User: The target is the DUF1653 domain-containing protein from Limnoglobus roseus.

Target sequence: MTDEVKAGRYRHFKGQEYEVVDVACHHETKEAFVVYRALYGERLTWVRPVADFVARVDVPGGGSVARFLYIGTTCDEFPAEDSGDAREGDASA

Starting minibinder: MPNAVIVKEIELPEFNKRIFILLRKNKNKPEPEVWVMLYDDDKGLGIQISKPIPKKEFEKKLDEIVEEVIKKLEQ

A model of the two together, with the target as the first chain:
Amino acid sequence: MTDEVKAGRYRHFKGQEYEVVDVACHHETKEAFVVYRALYGERLTWVRPVADFVARVDVPGGGSVARFLYIGTTCDEFPAEDSGDAREGDASA
Amino acid sequence: MPNAVIVKEIELPEFNKRIFILLRKNKNKPEPEVWVMLYDDDKGLGIQISKPIPKKEFEKKLDEIVEEVIKKLEQ
């Protein structure tokens, strides 16, 4: 249950937002990859392994946070009208 | 349920990269599309390198796409 990657909007721990558009499965190895698109800049589309997408990362100060935090669906309660977001032009690692 | 499958990969071992050929159903069109991703094995991260290509057009373009990728990697 907790391993399922929902389609929708996510916030990367550095603050930039992405949309998960699909999960792709490798037909031979069965390895799964998250397909996601930046909601900033050139809106580039990326892939990374599911395990890496759902992992936690260590941050300065000794804590850990989700690499990508689910923040909702693509169509509604978010803040297309929320103009307070800071934007940076890079896909993060 | 995934709508996409990586149906082929082309290894570029000199660059420690792979080209993923991803077949994805487009619910707004009658045929699936091919998405081409360049995956960097060192970073564990890939990026889309072409616009989606209708499946029936892809076979004609594969060699061109691979050649363009190799040229960029050799720069």

Every structure and binding outcome here is computed, not measured. What does the binder substitution G46T do?

Reply: Predicted binding is greatly reduced. G46, in the binder's fourth strand, forms a backbone hydrogen bond with target V47, but with threonine there the binder cannot be placed reliably. A branched side chain may not fit where the two strands meet. The starting design remains the template, the best design so far.

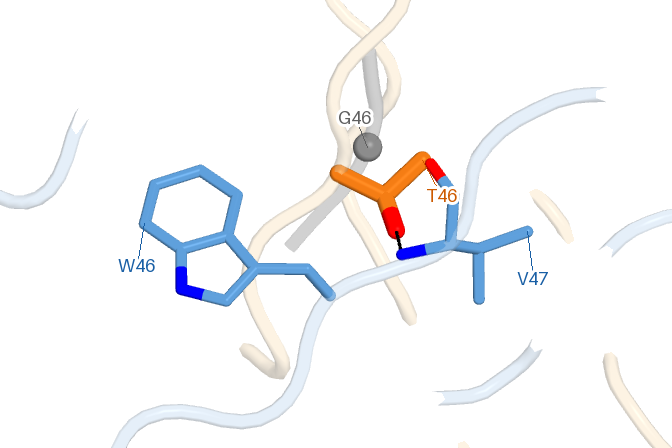
G46T beside target W46 and V47, with the old side chain gray, the new one orange and target residues blue. Dashes in these pictures mark polar contacts in a single prediction; only those that persist from model to model count as bonds in the text.

User: What about A4E, I6V, Y39Q and L45P together?

Reply: This candidate is far inferior by the score and is dropped. In the template, binder A4 and I6 pair the first strand with the target around C25, binder Y39 rests against target F33, and binder L45 lies on target W46 and R48. No dependable complex emerges afterward. Proline lacks a backbone NH and often disrupts strands, but any of these substitutions could be responsible.

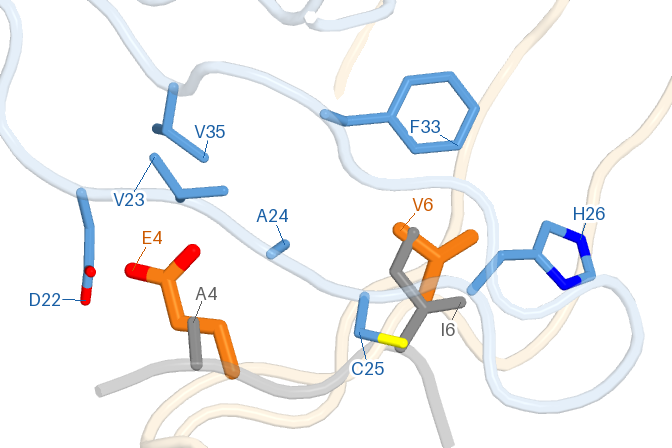
I6V and A4E near target A24, C25, H26 and F33.

User: How does a candidate with K8I, F20R, L22I and L45Q fare?

Reply: Computed binding goes down sharply, so the template stays. Binder Q45 gains hydrogen bonds to target R48 and S92, but I22, in the second strand, only grazes target A24, and R20 brings a charge against the target's F33 ring. Binder I8 has no lasting contact, while V7 and R24 lose hydrogen bonds to target H27 and V21. The losses plausibly outweigh the gains, though no single cause is isolated.

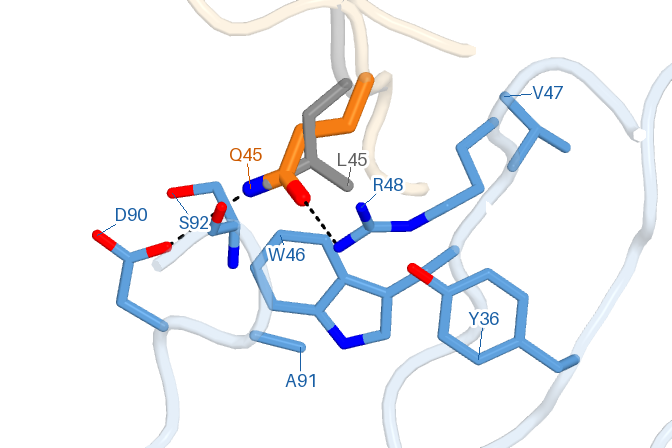
L45Q with target W46, R48 and S92.

User: And V7I alone?

Reply: Predicted binding is essentially unchanged. This first-strand residue bonds to target H27 through its backbone, which isoleucine does just as valine does. The template keeps V7.

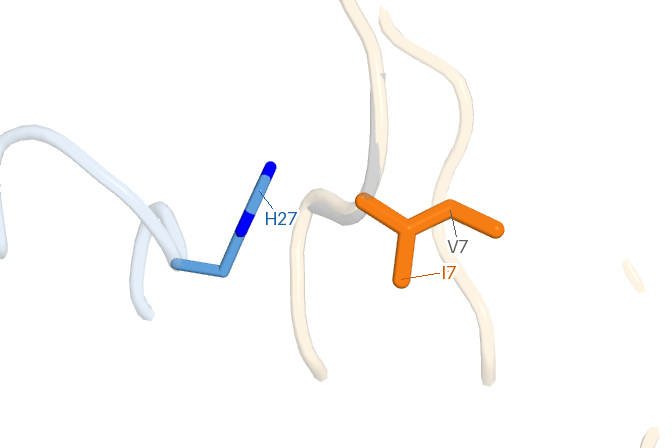
V7I next to target H27.

User: What follows from F20L, Y39W, L45E and I47Q?

Reply: The modelled interface deteriorates, and none is kept. Binder W39, in the third strand, extends from target F33 to V47 and P49, E45 forms a salt bridge with target R48, and Q47 retains contact with target L44 and W46. However, binder L20 leaves target F33, and binder L22 loses target A24. Weaker nonpolar contact may be the cost, but the substitutions cannot be separated here.

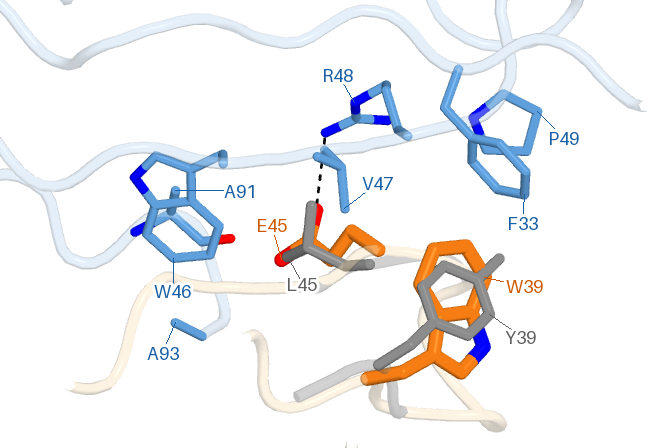
L45E and Y39W among target F33, W46, V47, R48 and P49.

User: Suppose Y39W and I47Q come with P2M and I53L instead?

Reply: The score is about level, and the template stands. Binder W39 again spans target F33, V47 and P49, while Q47 holds target W46 but loses L44. In the binder's loops, M2 only brushes the target and L53 makes no persistent contact. The broader reach of tryptophan brings no net gain in this combination.

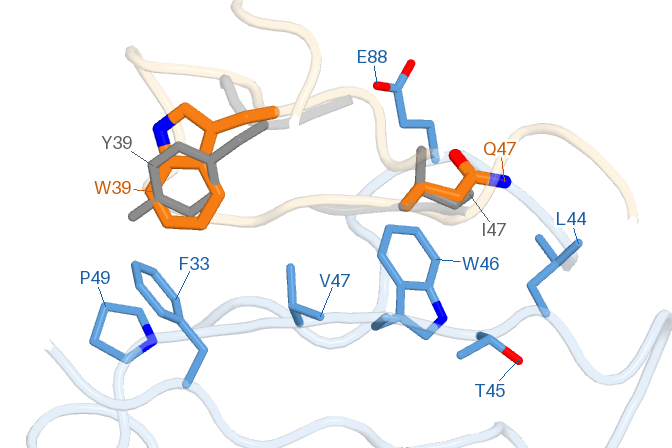
Y39W and I47Q with target F33, L44, W46, V47 and P49.

User: What happens with V5W, F20Y, M37R and G44L?

Reply: Predicted binding is much reduced, and the candidate is set aside. Binder M37, in the third strand, lies across target T45, W46 and V47. Arginine loses W46 and puts a charge on this largely nonpolar patch, which may be costly. Meanwhile binder W5 shifts from target H27 to C25, Y20 stays on target F33, and L44 meets target P49 and D52, so the cause is uncertain.

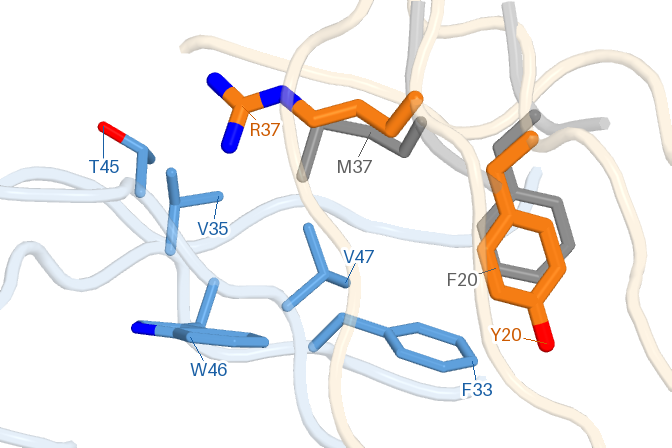
M37R and F20Y near target F33, T45, W46 and V47.

User: Does E9L make a difference?

Reply: Computed binding holds about steady. Leucine sits more firmly against target H26 than glutamate does, but the binder's first strand rearranges: A4 bonds to target D22 instead of C25, and I6 loses its backbone pairing with target H27. These changes may offset each other. E9 stays.

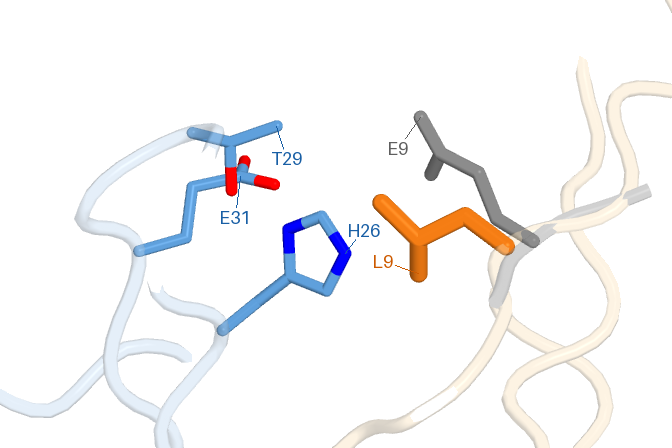
E9L beside target H26, T29 and E31.

User: What about A4G, V5M, Y39W and G46R?

Reply: The candidate is far inferior by the score and is discarded. No trustworthy arrangement is predicted to replace the contacts of binder A4 and V5 with target A24, C25 and H27, or the pairing of binder G46 with target V47. Given G46T, the large arginine is a reasonable suspect, although a flexible glycine at position 4 could also loosen the first strand.

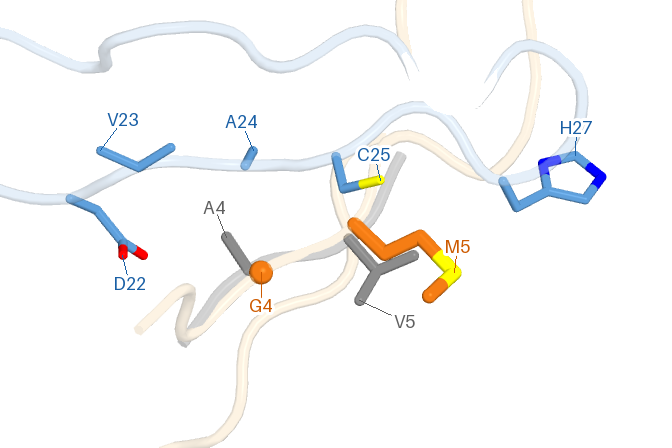
A4G and V5M along target A24, C25 and H27.

User: And I47M by itself?

Reply: Predicted binding barely moves. Binder I47, in the fourth strand, touches target L44 and W46, whereas methionine touches only W46. That suggests the L44 contact is dispensable. The template keeps isoleucine.

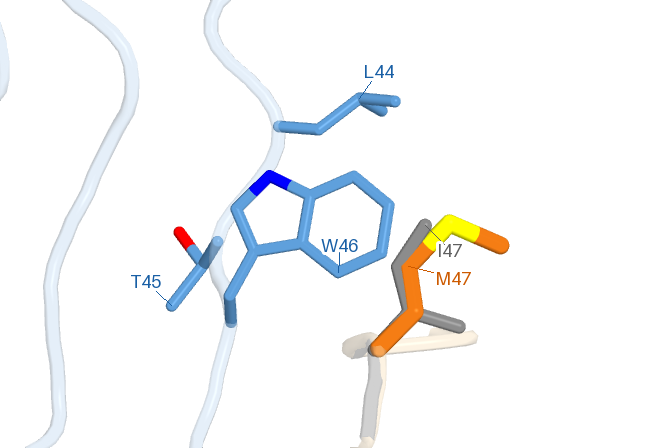
I47M near target L44, T45 and W46.

User: How does G46L turn out?

Reply: The modelled interface deteriorates severely. Leucine leans on target W46, but the backbone bond to target V47 disappears. Binder M37 also loses target W46, and binder R24 loses contacts with target V21 and D22. Making room for a side chain appears to displace the binder, so glycine stays.

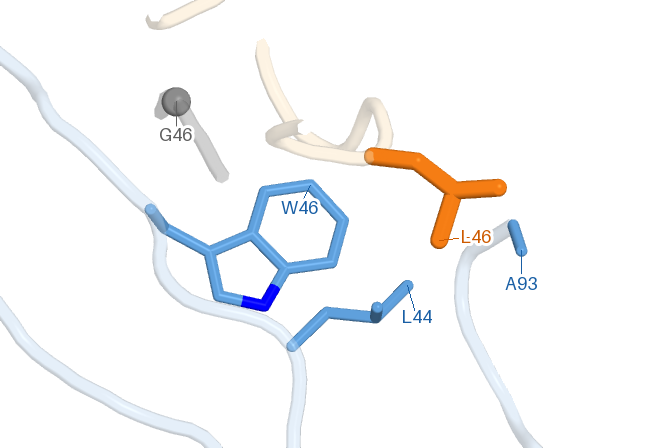
G46L near target L44, W46 and A93, with the old binder laid onto the new pose.

User: What do M1S, P2R, F20Y and Y39W do together?

Reply: Predicted binding is improved, and this candidate becomes the template. Binder W39 covers target F33, V47 and P49, where tyrosine reaches only F33. At the binder's N-terminus, S1 gains contact with target A24 while R2 stays peripheral, and Y20 only skims target H26 and F33. The larger ring at 39 suits that nonpolar surface, but it also appears in candidates that do not improve, so the credit belongs to the set.

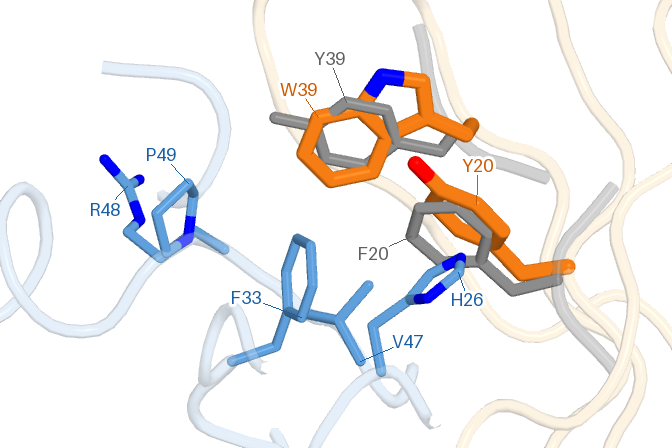
Y39W and F20Y with target H26, F33, V47 and P49.

User: What does L45E do alone on this template?

Reply: Computed binding goes down. Binder L45 lies against target W46, R48 and S92. Glutamate keeps W46 and forms a salt bridge with R48, but loses S92. An exposed charge pair seemingly fails to repay the loss of leucine's nonpolar surface, which also fits the earlier results with glutamate and glutamine here. L45 is retained.

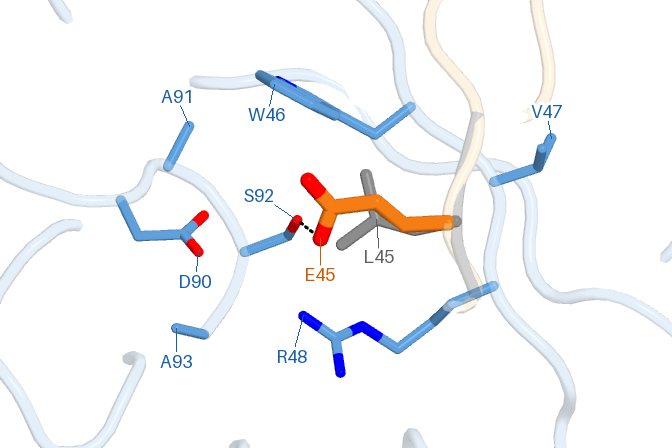
L45E among target W46, R48 and S92.

User: And M37F?

Reply: This candidate is superior by the score. In the current template, binder M37 contacts target W46 and V47, and phenylalanine covers T45 as well. A broad, rigid, uncharged ring probably fills this patch better than a flexible chain does. F37 is carried into the template.

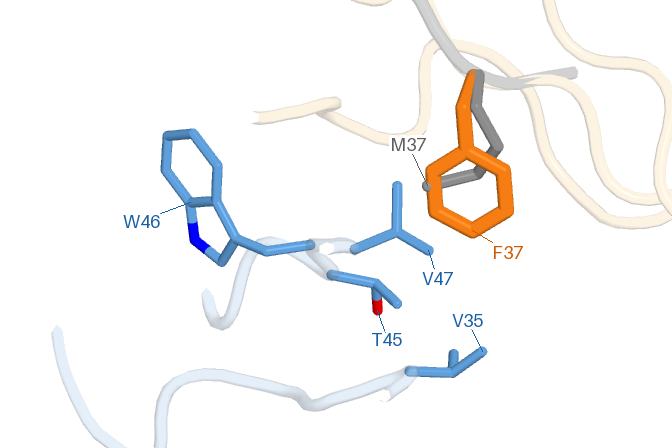
M37F facing target V35, T45, W46 and V47.

User: What comes of R2N, E31K, Q48M and K56E?

Reply: Predicted binding is about the same, so none is adopted. Binder positions 2 and 31, in loops, and 56, in the helix, make no sustained target contact before or after. Binder M48 gives up glutamine's side-chain hydrogen bond to target T45 but still touches it and keeps the backbone pairing. That side-chain bond therefore seems optional.

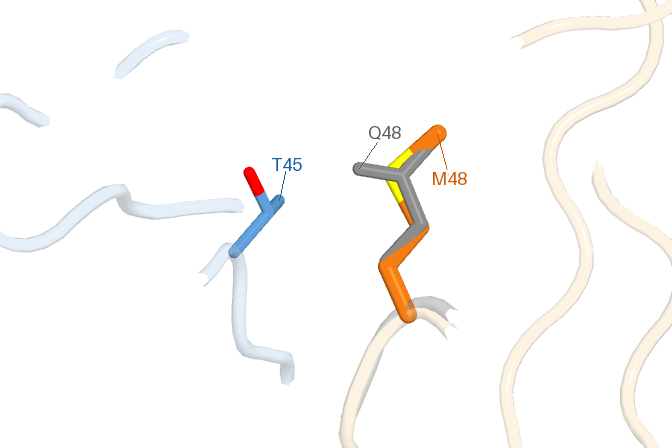
Q48M beside target T45.

User: What about I47Q on its own?

Reply: The score shows no real change. Like methionine, glutamine keeps target W46 and lets go of L44. Elsewhere, binder W35 gains contact with target T45 and binder I6 loses a hydrogen bond to target H27. Position 47 appears to accept a polar side chain, but the template retains I47.

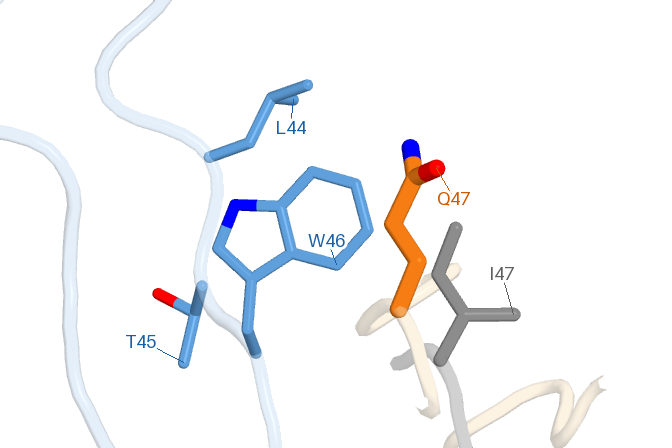
I47Q near target L44, T45 and W46.

User: How does A4T compare?

Reply: Computed binding stays roughly level. Threonine keeps alanine's contact with target A24 and hydrogen bonds to target D22, in place of the backbone pairing with C25. Binder L22 and R24 lose close contact with target A24 and D22, respectively. It looks like an even exchange, and A4 remains.

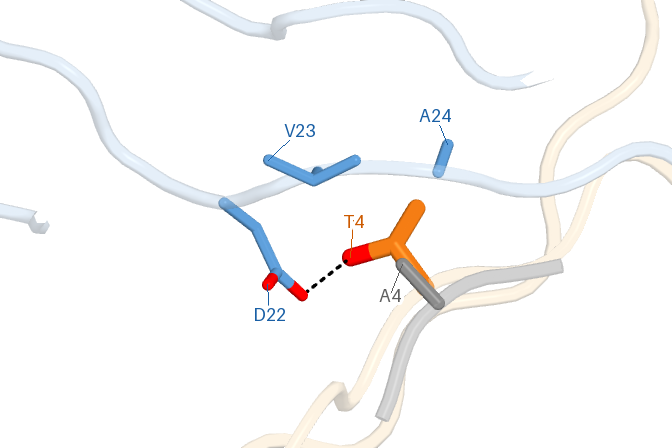
A4T with target D22, V23 and A24.

User: What is the effect of G46M?

Reply: Predicted binding is reduced by a wide margin, and G46 stays. Methionine preserves the backbone bond to target V47 and adds contact with target F33 and V47, yet binder F37 loses target W46, and binder L22 and R24 slip from target A24 and D22. Keeping the bond is thus not enough. Crowding of the surrounding interface is an inference that fits threonine, arginine, leucine and methionine alike.

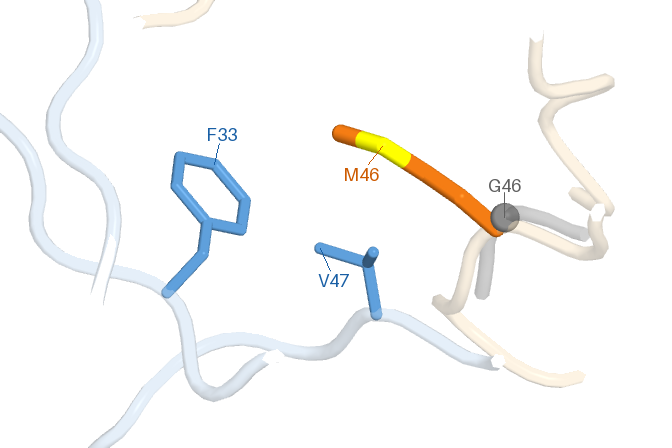
G46M against target F33 and V47.

User: And V5S?

Reply: The modelled interface is neither better nor worse to any clear degree. Binder V5 rests on target H27, whereas serine only grazes target A24 and C25, and neighboring binder I6 loses a hydrogen bond to H27. The contacts do not explain why these losses cost so little. The template keeps V5.

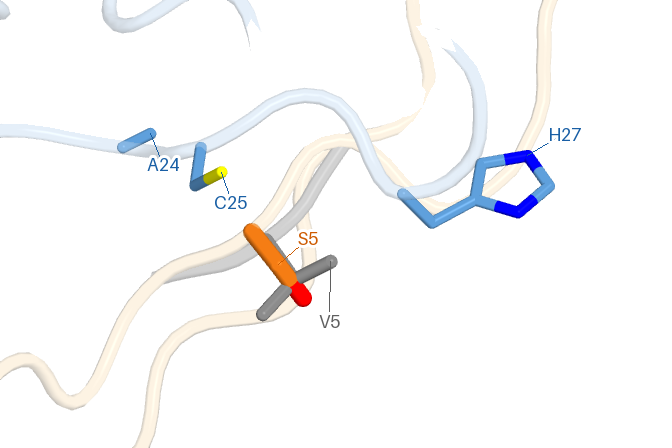
V5S near target A24, C25 and H27.

User: Which design is best overall?

Reply: It is the template carrying M1S, P2R, F20Y, M37F and Y39W. It is far superior to the start by the score, and its interface is predicted with confidence.

Final sequence: SRNAVIVKEIELPEFNKRIYILLRKNKNKPEPEVWVFLWDDDKGLGIQISKPIPKKEFEKKLDEIVEEVIKKLEQ

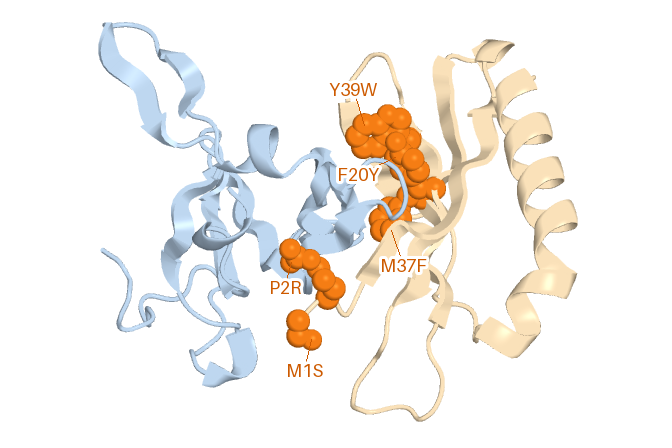
The whole final complex, with the target pale blue, the binder pale orange and the side chains that differ from the start as orange spheres.

User: What does this target want from a binder?

Reply: The predictions favor backbone pairing in two places: binder A4 and I6 with target C25 and H27, and binder G46 and Q48 with target V47 and T45. Glycine at 46 is the clearest preference, since every replacement tried comes with a large drop in computed binding.

Between those strands, they favor uncharged aromatic side chains. Binder F37, over target T45, W46 and V47, is the only gain traced to a single substitution. Binder W39, over target F33, V47 and P49, and Y20, beside F33, are supported only as part of a group. Leucine is favored at binder 45, next to target R48, while binder L22 touches target A24 and binder R24 forms a salt bridge with target D22, though neither is tested alone.

Binder positions 4, 5, 7, 9, 47 and 48 each tolerate some change without a predicted gain. The predictions argue against any side chain at 46, against trading L45 for a salt bridge and, less certainly, against arginine at 20 or 37 and proline in the fourth strand.